Designing a nanobody against a histidine triad protein

The target is a histidine triad nucleotide-binding protein from Microbulbifer.

Target sequence: MSKPSVFSRIIAGEVEADRVFEDEQCIVIRDRAPKAPTHLLIIPKKPLVNLLDAGAEDKPLLGHLLWVAAEMGRRLELDGYRLVMNNGPDAGQTVFHMHIHLLANRKMREQDLAE

Starting nanobody: QVQLQESGGGLVQAGGSLRLSCAASGSIDDIGFMGWYRQAPGKEREFVAAIYSDGSTYYADSVKGRFTISRDNAKNTVYLQMNSLKPEDTAVYYCAVADELRPGHLYWGQGTQVTVSS

The predicted pose of the binder on its target:
Amino acid sequence: MSKPSVFSRIIAGEVEADRVFEDEQCIVIRDRAPKAPTHLLIIPKKPLVNLLDAGAEDKPLLGHLLWVAAEMGRRLELDGYRLVMNNGPDAGQTVFHMHIHLLANRKMREQDLAE
Amino acid sequence: QVQLQESGGGLVQAGGSLRLSCAASGSIDDIGFMGWYRQAPGKEREFVAAIYSDGSTYYADSVKGRFTISRDNAKNTVYLQMNSLKPEDTAVYYCAVADELRPGHLYWGQGTQVTVSS
């Protein structure tokens, strides 16, 4: 009954996106409003809302998303990158379909983590 | 540009009710996230409630069971029904929306004052 998320619609081909990787479990797209010269979104095909929606059976999927992040770092030859998952609206989540931000090719300092 | 028009604030006695509304207009493709935040004097803005385009809702623990968020997609309008109001609910309430295609980018309203007297 609920409307699918924008990410589910992208996965289904109903909304266009710049796809850089896809497998059976996830898709990687470029963010349309990038916060860094490299800004990817790593998105599970399973429409979990965020980490609070994940059960123990989702551990392999969560591990796979982090592995895909590492694979993007290798393929794009990134010297360093930051992974961010906004878990809930108070942490800035606005699309209720789990996604990991990969940010790279921008100066990123430890003191900026709480920005 | 996106414009947000909040209404429904005011002065109410403890235990009373208010209904806030916020209409979004302007250049926004597809509103996924609609929510309410509040800021009391001398405090940081805090999350109150949100509703996503699939009907999913989230509430801060402090308002669960007392506040209800809803939306009318045809009018691009979000509502916050606030029941059993307490003096601690006194704050400026801000409407916020986000385009589904721009994760994390919030557009903010100007705010509406809610004052709950004892």

The target site consists mostly of loops, notably the stretch from Asn86 to His99, along with a helix carrying Val6 and Arg9 and a few strand residues. Numbering is sequential along each chain and follows no antibody scheme. All structures and binding changes here are computed predictions, not laboratory measurements. Each trial mutates the reference, meaning the best design so far.

1. Q: Binder Leu101, in CDR3, lies against target Val6 and Arg32. What does Leu101 to Phe do? A: Computed binding is about the same, so the reference stays. The ring also reaches target Val15, and binder Phe47 gains a backbone hydrogen bond to target Asp90, without evident benefit.

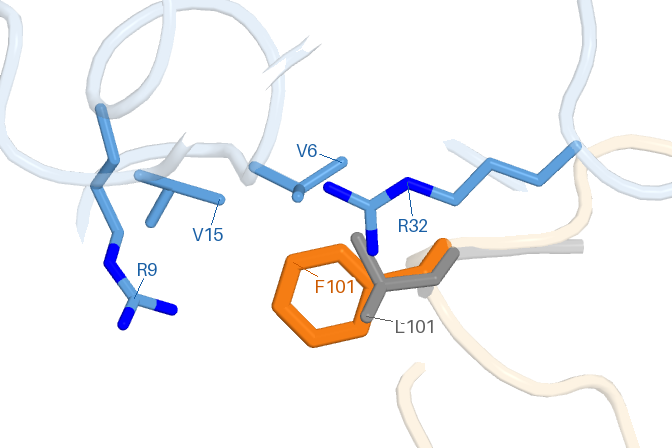
Leu101 to Phe near target Val6, Val15 and Arg32, with the old side chain gray, the new one orange and target residues blue. The close-ups each come from a single predicted structure, whose polar contacts are dashed; only those that persist from model to model count as bonds in the text.

2. Q: Binder Pro103, in CDR3, touches target Val95. How does Pro103 to Gly fare? A: It ranks lower and is dropped. No reliable binding pose emerges. Proline restricts the backbone whereas glycine frees it, so the loop may lose a useful shape.

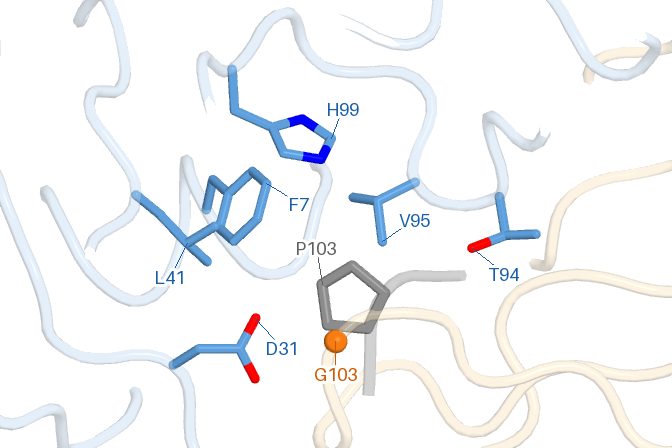
Pro103 to Gly near target Phe7, Leu41, Val95 and His99.

3. Q: Binder Phe33, in CDR1, rests on target Pro89, Thr94 and Phe96. What follows from Phe33 to His? A: Computed binding goes down sharply, and Phe stays. The binder's placement becomes uncertain. A smaller, more polar ring probably suits this largely nonpolar patch poorly.

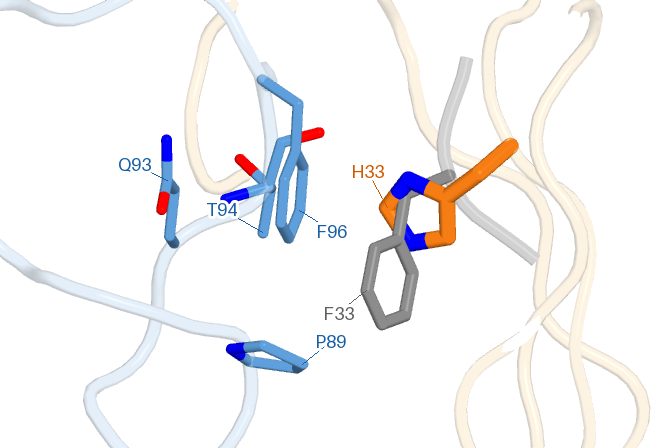
Phe33 to His near target Pro89, Thr94 and Phe96.

4. Q: Binder Gly104, in CDR3, hydrogen-bonds through its backbone to target Thr94. What does Gly104 to Asp do? A: It ranks far higher and becomes the reference. Asp keeps that bond, adds hydrogen bonds to target Asn86, Thr94, His99 and His101, and touches target Gly92. Its short carboxylate seems to satisfy a polar pocket that glycine leaves empty. Elsewhere, binder Phe47 gains a backbone bond to target Asp90, while binder Tyr52 and Tyr58 lose packing against target Val95 and Pro89, respectively.

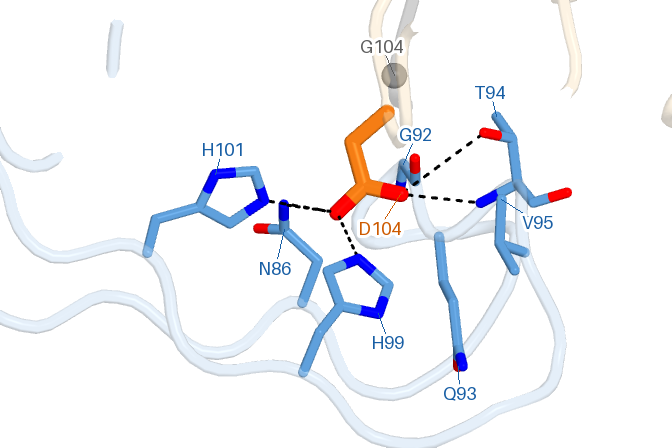
Gly104 to Asp near target Asn86, Thr94, His99 and His101.

5. Q: Binder Asp54, in CDR2, touches target Lys3, and binder Leu101 meets target Val6 and Arg32. What happens with Asp54 to Gly plus Leu101 to Phe? A: The pair is predicted to strengthen binding, and both are carried forward. Gly54 only grazes Lys3, Phe101 adds target Val15, and binder Ser56 gains a hydrogen bond to target Ser2. Phe101 alone was neutral earlier, hinting that glycine helps CDR2 settle, but Gly54 is not tested alone.

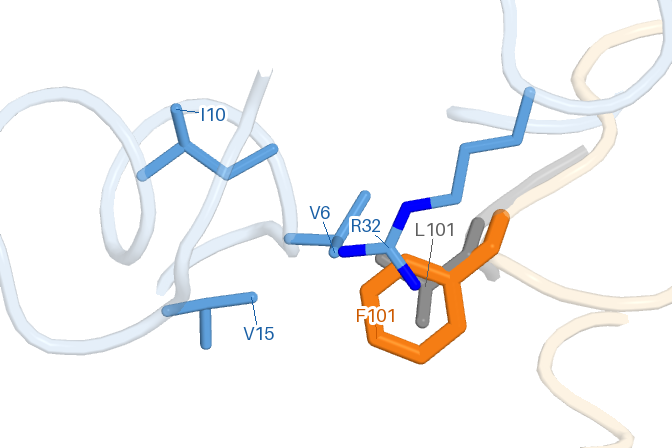
Leu101 to Phe near target Val6, Ile10, Val15 and Arg32.

6. Q: Binder Tyr58, in CDR2, contacts target Phe96, and binder Arg102, in CDR3, contacts target Ala33. How do Tyr58 to Val and Arg102 to Gln fare together? A: The design ranks about level, and neither is kept. Both new residues retain those contacts. Binder Tyr52 replaces binder Phe33 against Phe96, and binder Ser56 loses its bond to target Ser2. The positions may be tolerant, or the effects may cancel.

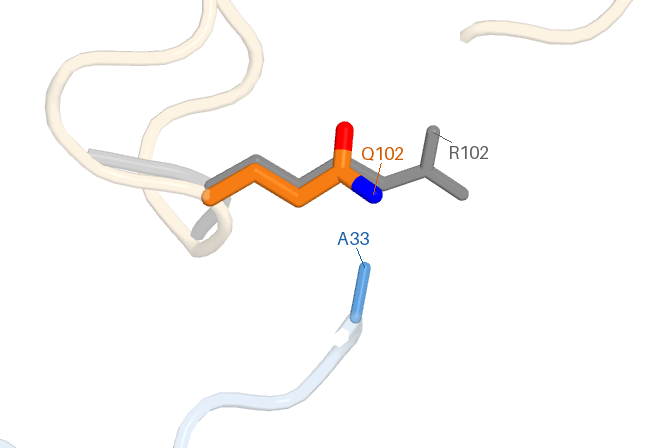
Arg102 to Gln beside target Ala33.

7. Q: In CDR3, binder Pro103 now nestles among target Phe7, Leu41, Val95 and His99, while binder Leu106 touches target Thr94. What do Pro103 to Gly and Leu106 to Val do? A: This is expected to be a much weaker binder, so the reference stands. The complex cannot be placed with confidence. Losing proline probably contributes, as in trial 2, but the share due to valine is unknown.

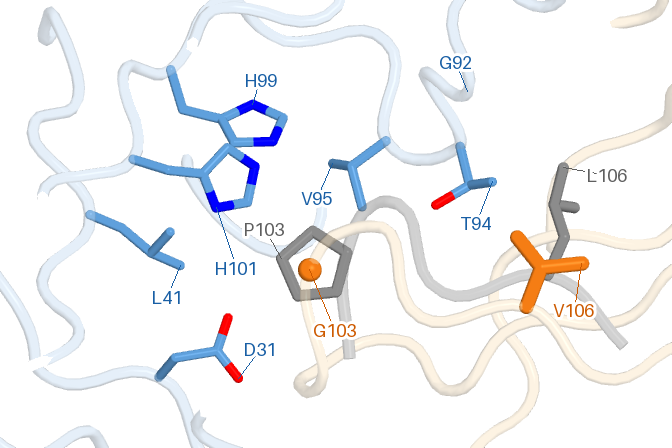
Pro103 to Gly and Leu106 to Val near target Leu41, Thr94, Val95 and His99.

8. Q: Binder Phe33 now lies against target Thr94 and Phe96. What about Phe33 to Pro? A: It ranks far lower and is discarded. No dependable pose is found. Proline removes the aromatic surface and may distort the backbone; together with the histidine result, this suggests a need for a large nonpolar ring.

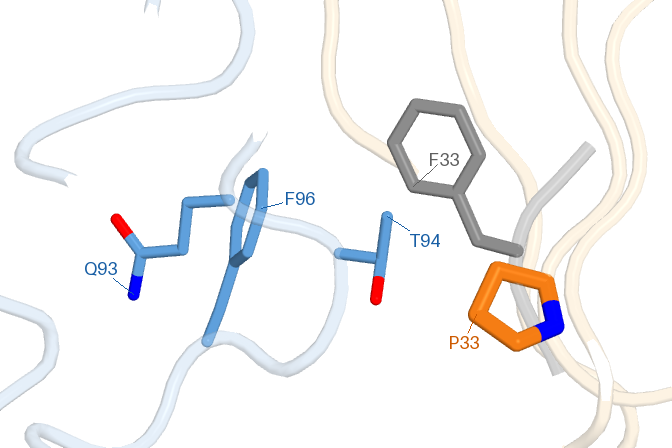
Phe33 to Pro near target Gln93, Thr94 and Phe96.

9. Q: Binder Tyr52, in CDR2, only brushes target Val6, Thr94 and Val95. What does Tyr52 to Thr do? A: Computed binding goes up, making this the reference. Threonine settles against target Phe96. A compact, branched side chain apparently fits where the long ring finds little purchase.

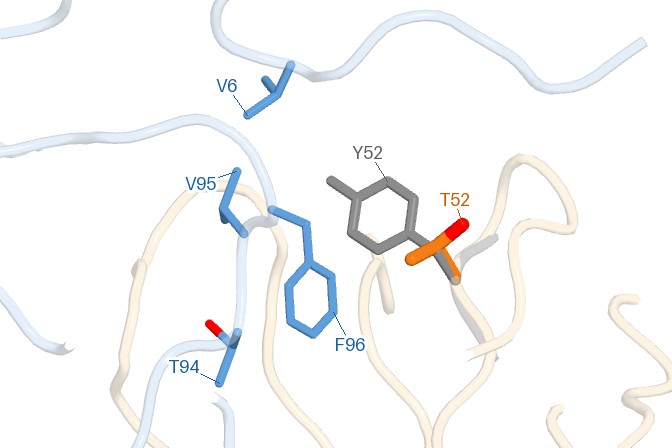
Tyr52 to Thr near target Val6, Thr94, Val95 and Phe96.

10. Q: Binder Phe101 covers target Val6, Val15 and Arg32, and binder Asp104 bonds to target Asn86, Thr94, His99 and His101. What follows from Phe101 to Val with Asp104 to Gly? A: The pair is predicted to weaken binding greatly and is dropped. Valine keeps only Arg32, and glycine only its backbone bond to Thr94. Trial 4 suggests that emptying the polar pocket is costly, though the lost nonpolar contacts may also matter.

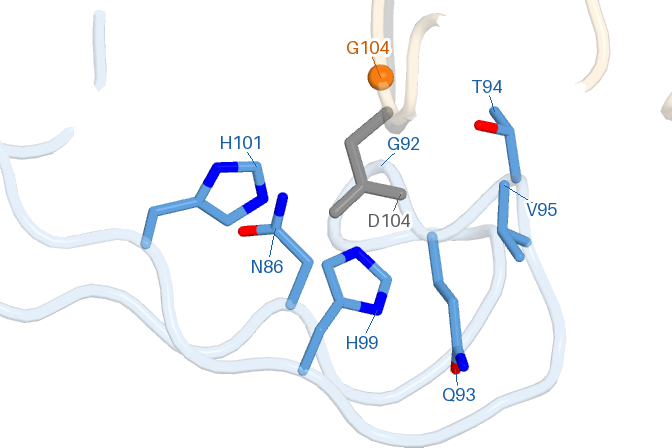
Asp104 to Gly near target Asn86, Thr94, His99 and His101.

11. Q: Binder Glu100, in CDR3, touches target Val6 and forms a salt bridge with target Arg9. How does Glu100 to Leu fare? A: Computed binding goes down, so Glu stays. Leucine keeps the Val6 contact but has no salt bridge. An acidic or at least polar group is probably preferable near the arginine, whether or not they pair directly.

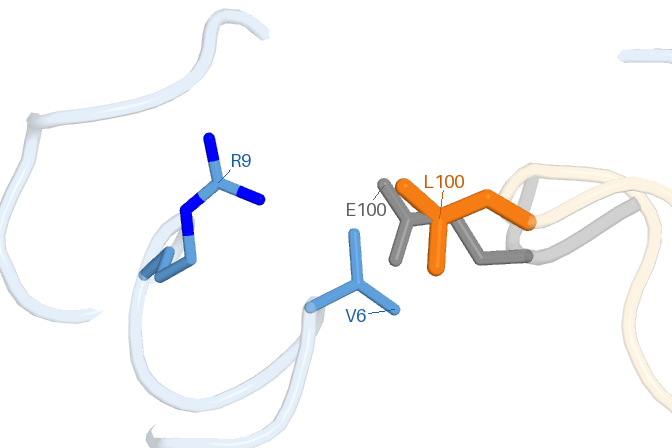
Glu100 to Leu near target Val6 and Arg9.

12. Q: Binder Leu106 rests on target Thr94. What does Leu106 to Met change? A: Predicted binding holds about steady, and the reference is unchanged. Methionine keeps Thr94 and also reaches target Gly92. Either nonpolar chain seems adequate here.

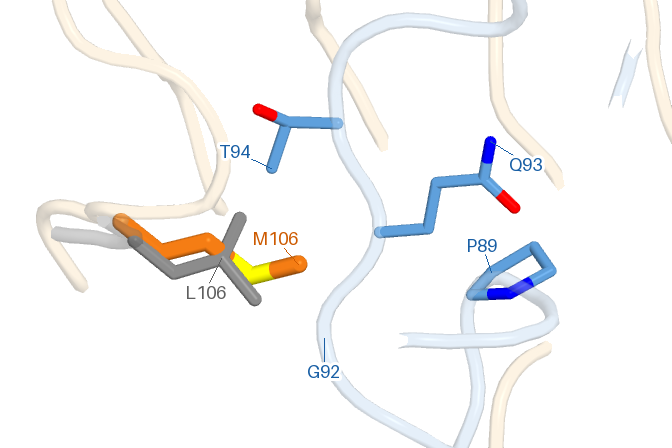
Leu106 to Met near target Gly92 and Thr94.

13. Q: Binder Asp104 hydrogen-bonds to target Asn86, Thr94, His99 and His101. What happens with Asp104 to Asn? A: The design ranks far lower, and Asp is retained. Asparagine still bonds to Asn86, His101 and, through its backbone, Thr94, but loses His99 and much of the packing. Binder Tyr37 and Pro103 also lose packing against target Pro89 and Leu41, respectively. Since the size hardly changes, the pocket likely favors a negative charge or two acceptor oxygens.

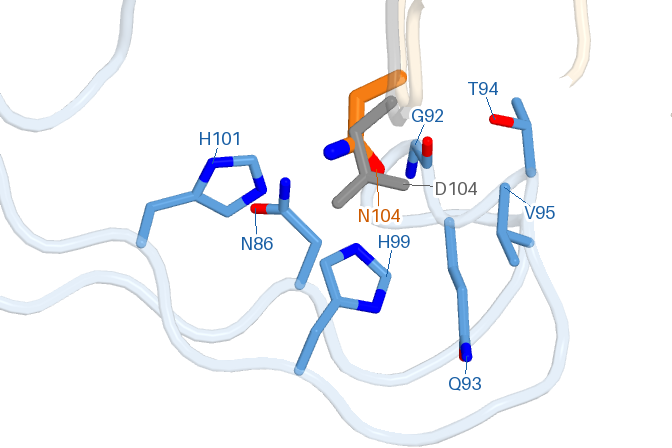
Asp104 to Asn near target Asn86, Thr94, His99 and His101.

14. Q: Binder Ala98, in CDR3, touches target Thr94. What does Ala98 to Gly do? A: It ranks about the same and is not adopted. Glycine makes no persistent contact, and binder His105 loses a hydrogen bond to target Lys35. Neither interaction appears to contribute much.

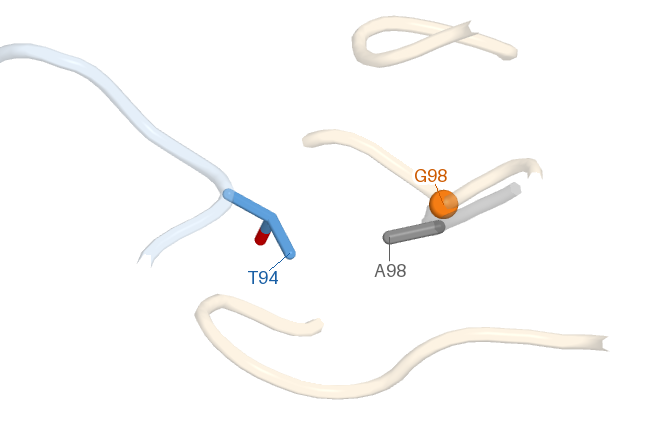
Ala98 to Gly beside target Thr94.

15. Q: Binder Glu100 meets target Val6 and pairs with target Arg9. What about Glu100 to Asp? A: Computed binding is essentially unchanged, and Glu remains. The shorter acid keeps Val6 but loses the salt bridge. Leucine loses it too and ranks lower, so charge or polarity seems to matter more than the bridge itself.

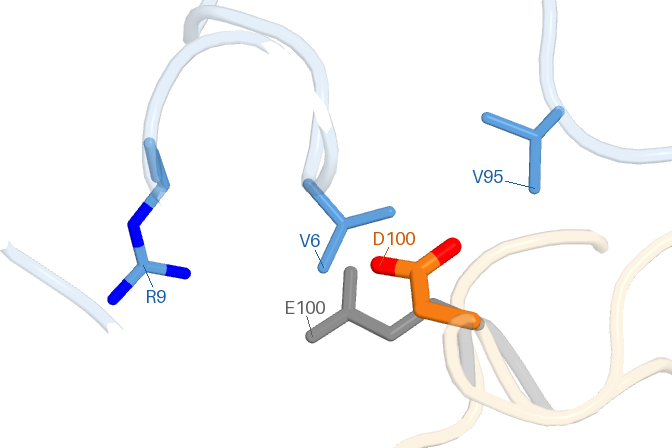
Glu100 to Asp near target Val6, Arg9 and Val95.

16. Q: Binder Glu100 contacts target Val6 and Arg9, while binder Asp104 sits among target Asn86, Gly92, Thr94, His99 and His101. How do Glu100 to Asp and Asp104 to Glu fare together? A: The result is expected to be a weaker binder and is set aside. Asp100 again lacks the salt bridge. Glu104 bonds to Thr94 and both histidines and touches target Gln93, but loses the Asn86 hydrogen bond and the packing against Gly92 and the histidines. Because Asp100 alone is neutral, the extra length at 104 is the likely cause.

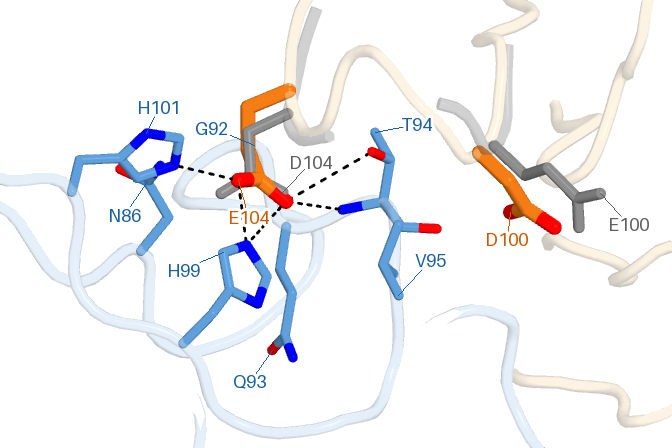
Asp104 to Glu and Glu100 to Asp, with target Asn86, Gln93, His99 and His101.

17. Q: Binder Thr52 touches target Phe96, and binder Phe101 lies on target Val6, Val15 and Arg32. What do Thr52 to Tyr and Phe101 to His do? A: Computed binding goes down steeply, and neither is kept. Tyrosine merely skims target Thr94. The new histidine touches and hydrogen-bonds to Arg32 but leaves both valines. Undoing trial 9 probably explains part of the drop, and the polar ring may add to it.

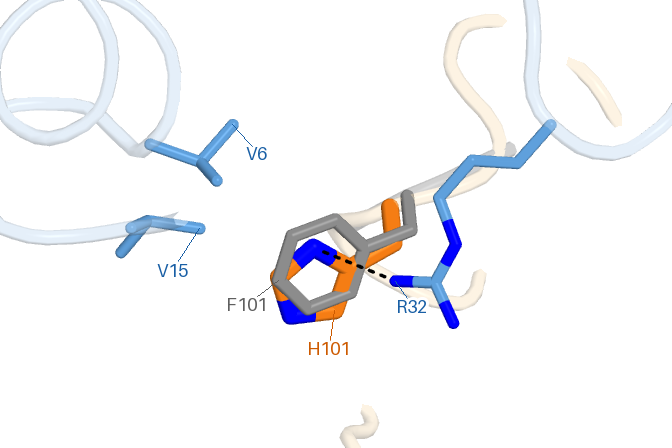
Phe101 to His near target Val6, Val15 and Arg32.

The best design is the reference from trial 9, carrying Tyr52 to Thr, Asp54 to Gly, Leu101 to Phe and Gly104 to Asp. It ranks far higher than the start, and its interface is predicted with confidence.

Final nanobody: QVQLQESGGGLVQAGGSLRLSCAASGSIDDIGFMGWYRQAPGKEREFVAAITSGGSTYYADSVKGRFTISRDNAKNTVYLQMNSLKPEDTAVYYCAVADEFRPDHLYWGQGTQVTVSS

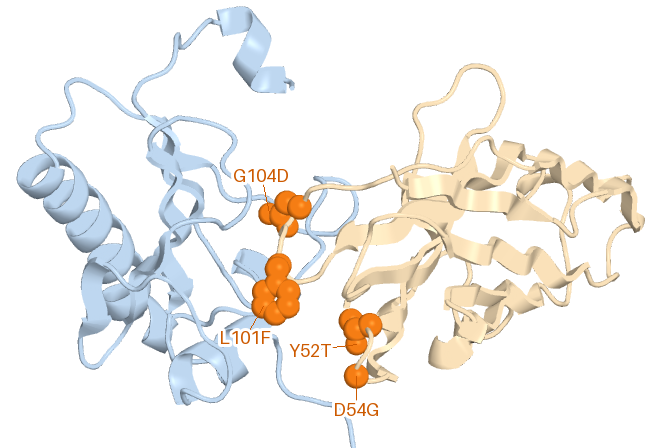
The whole final complex, with the target pale blue, the binder pale orange and side chains that differ from the start as orange spheres.

Above all, the predictions favor a short acid at binder position 104, bonding to target Asn86, His99 and His101. They also favor a rigid proline at binder 103, against target Phe7 and Leu41, and a nonpolar ring at binder 33, over target Thr94 and Phe96.

Around that core, they favor compact threonine over tyrosine at binder 52, and either acid over leucine at binder 100, near target Arg9. Binder Gly54 and Phe101 help when introduced together, with the ring covering target Val6 and Val15. Binder positions 98 and 106 accept glycine and methionine, respectively, without predicted gain. The changes to avoid are removing, neutralizing or lengthening the acid at 104, loosening 103 with glycine, and replacing Phe33 with histidine or proline.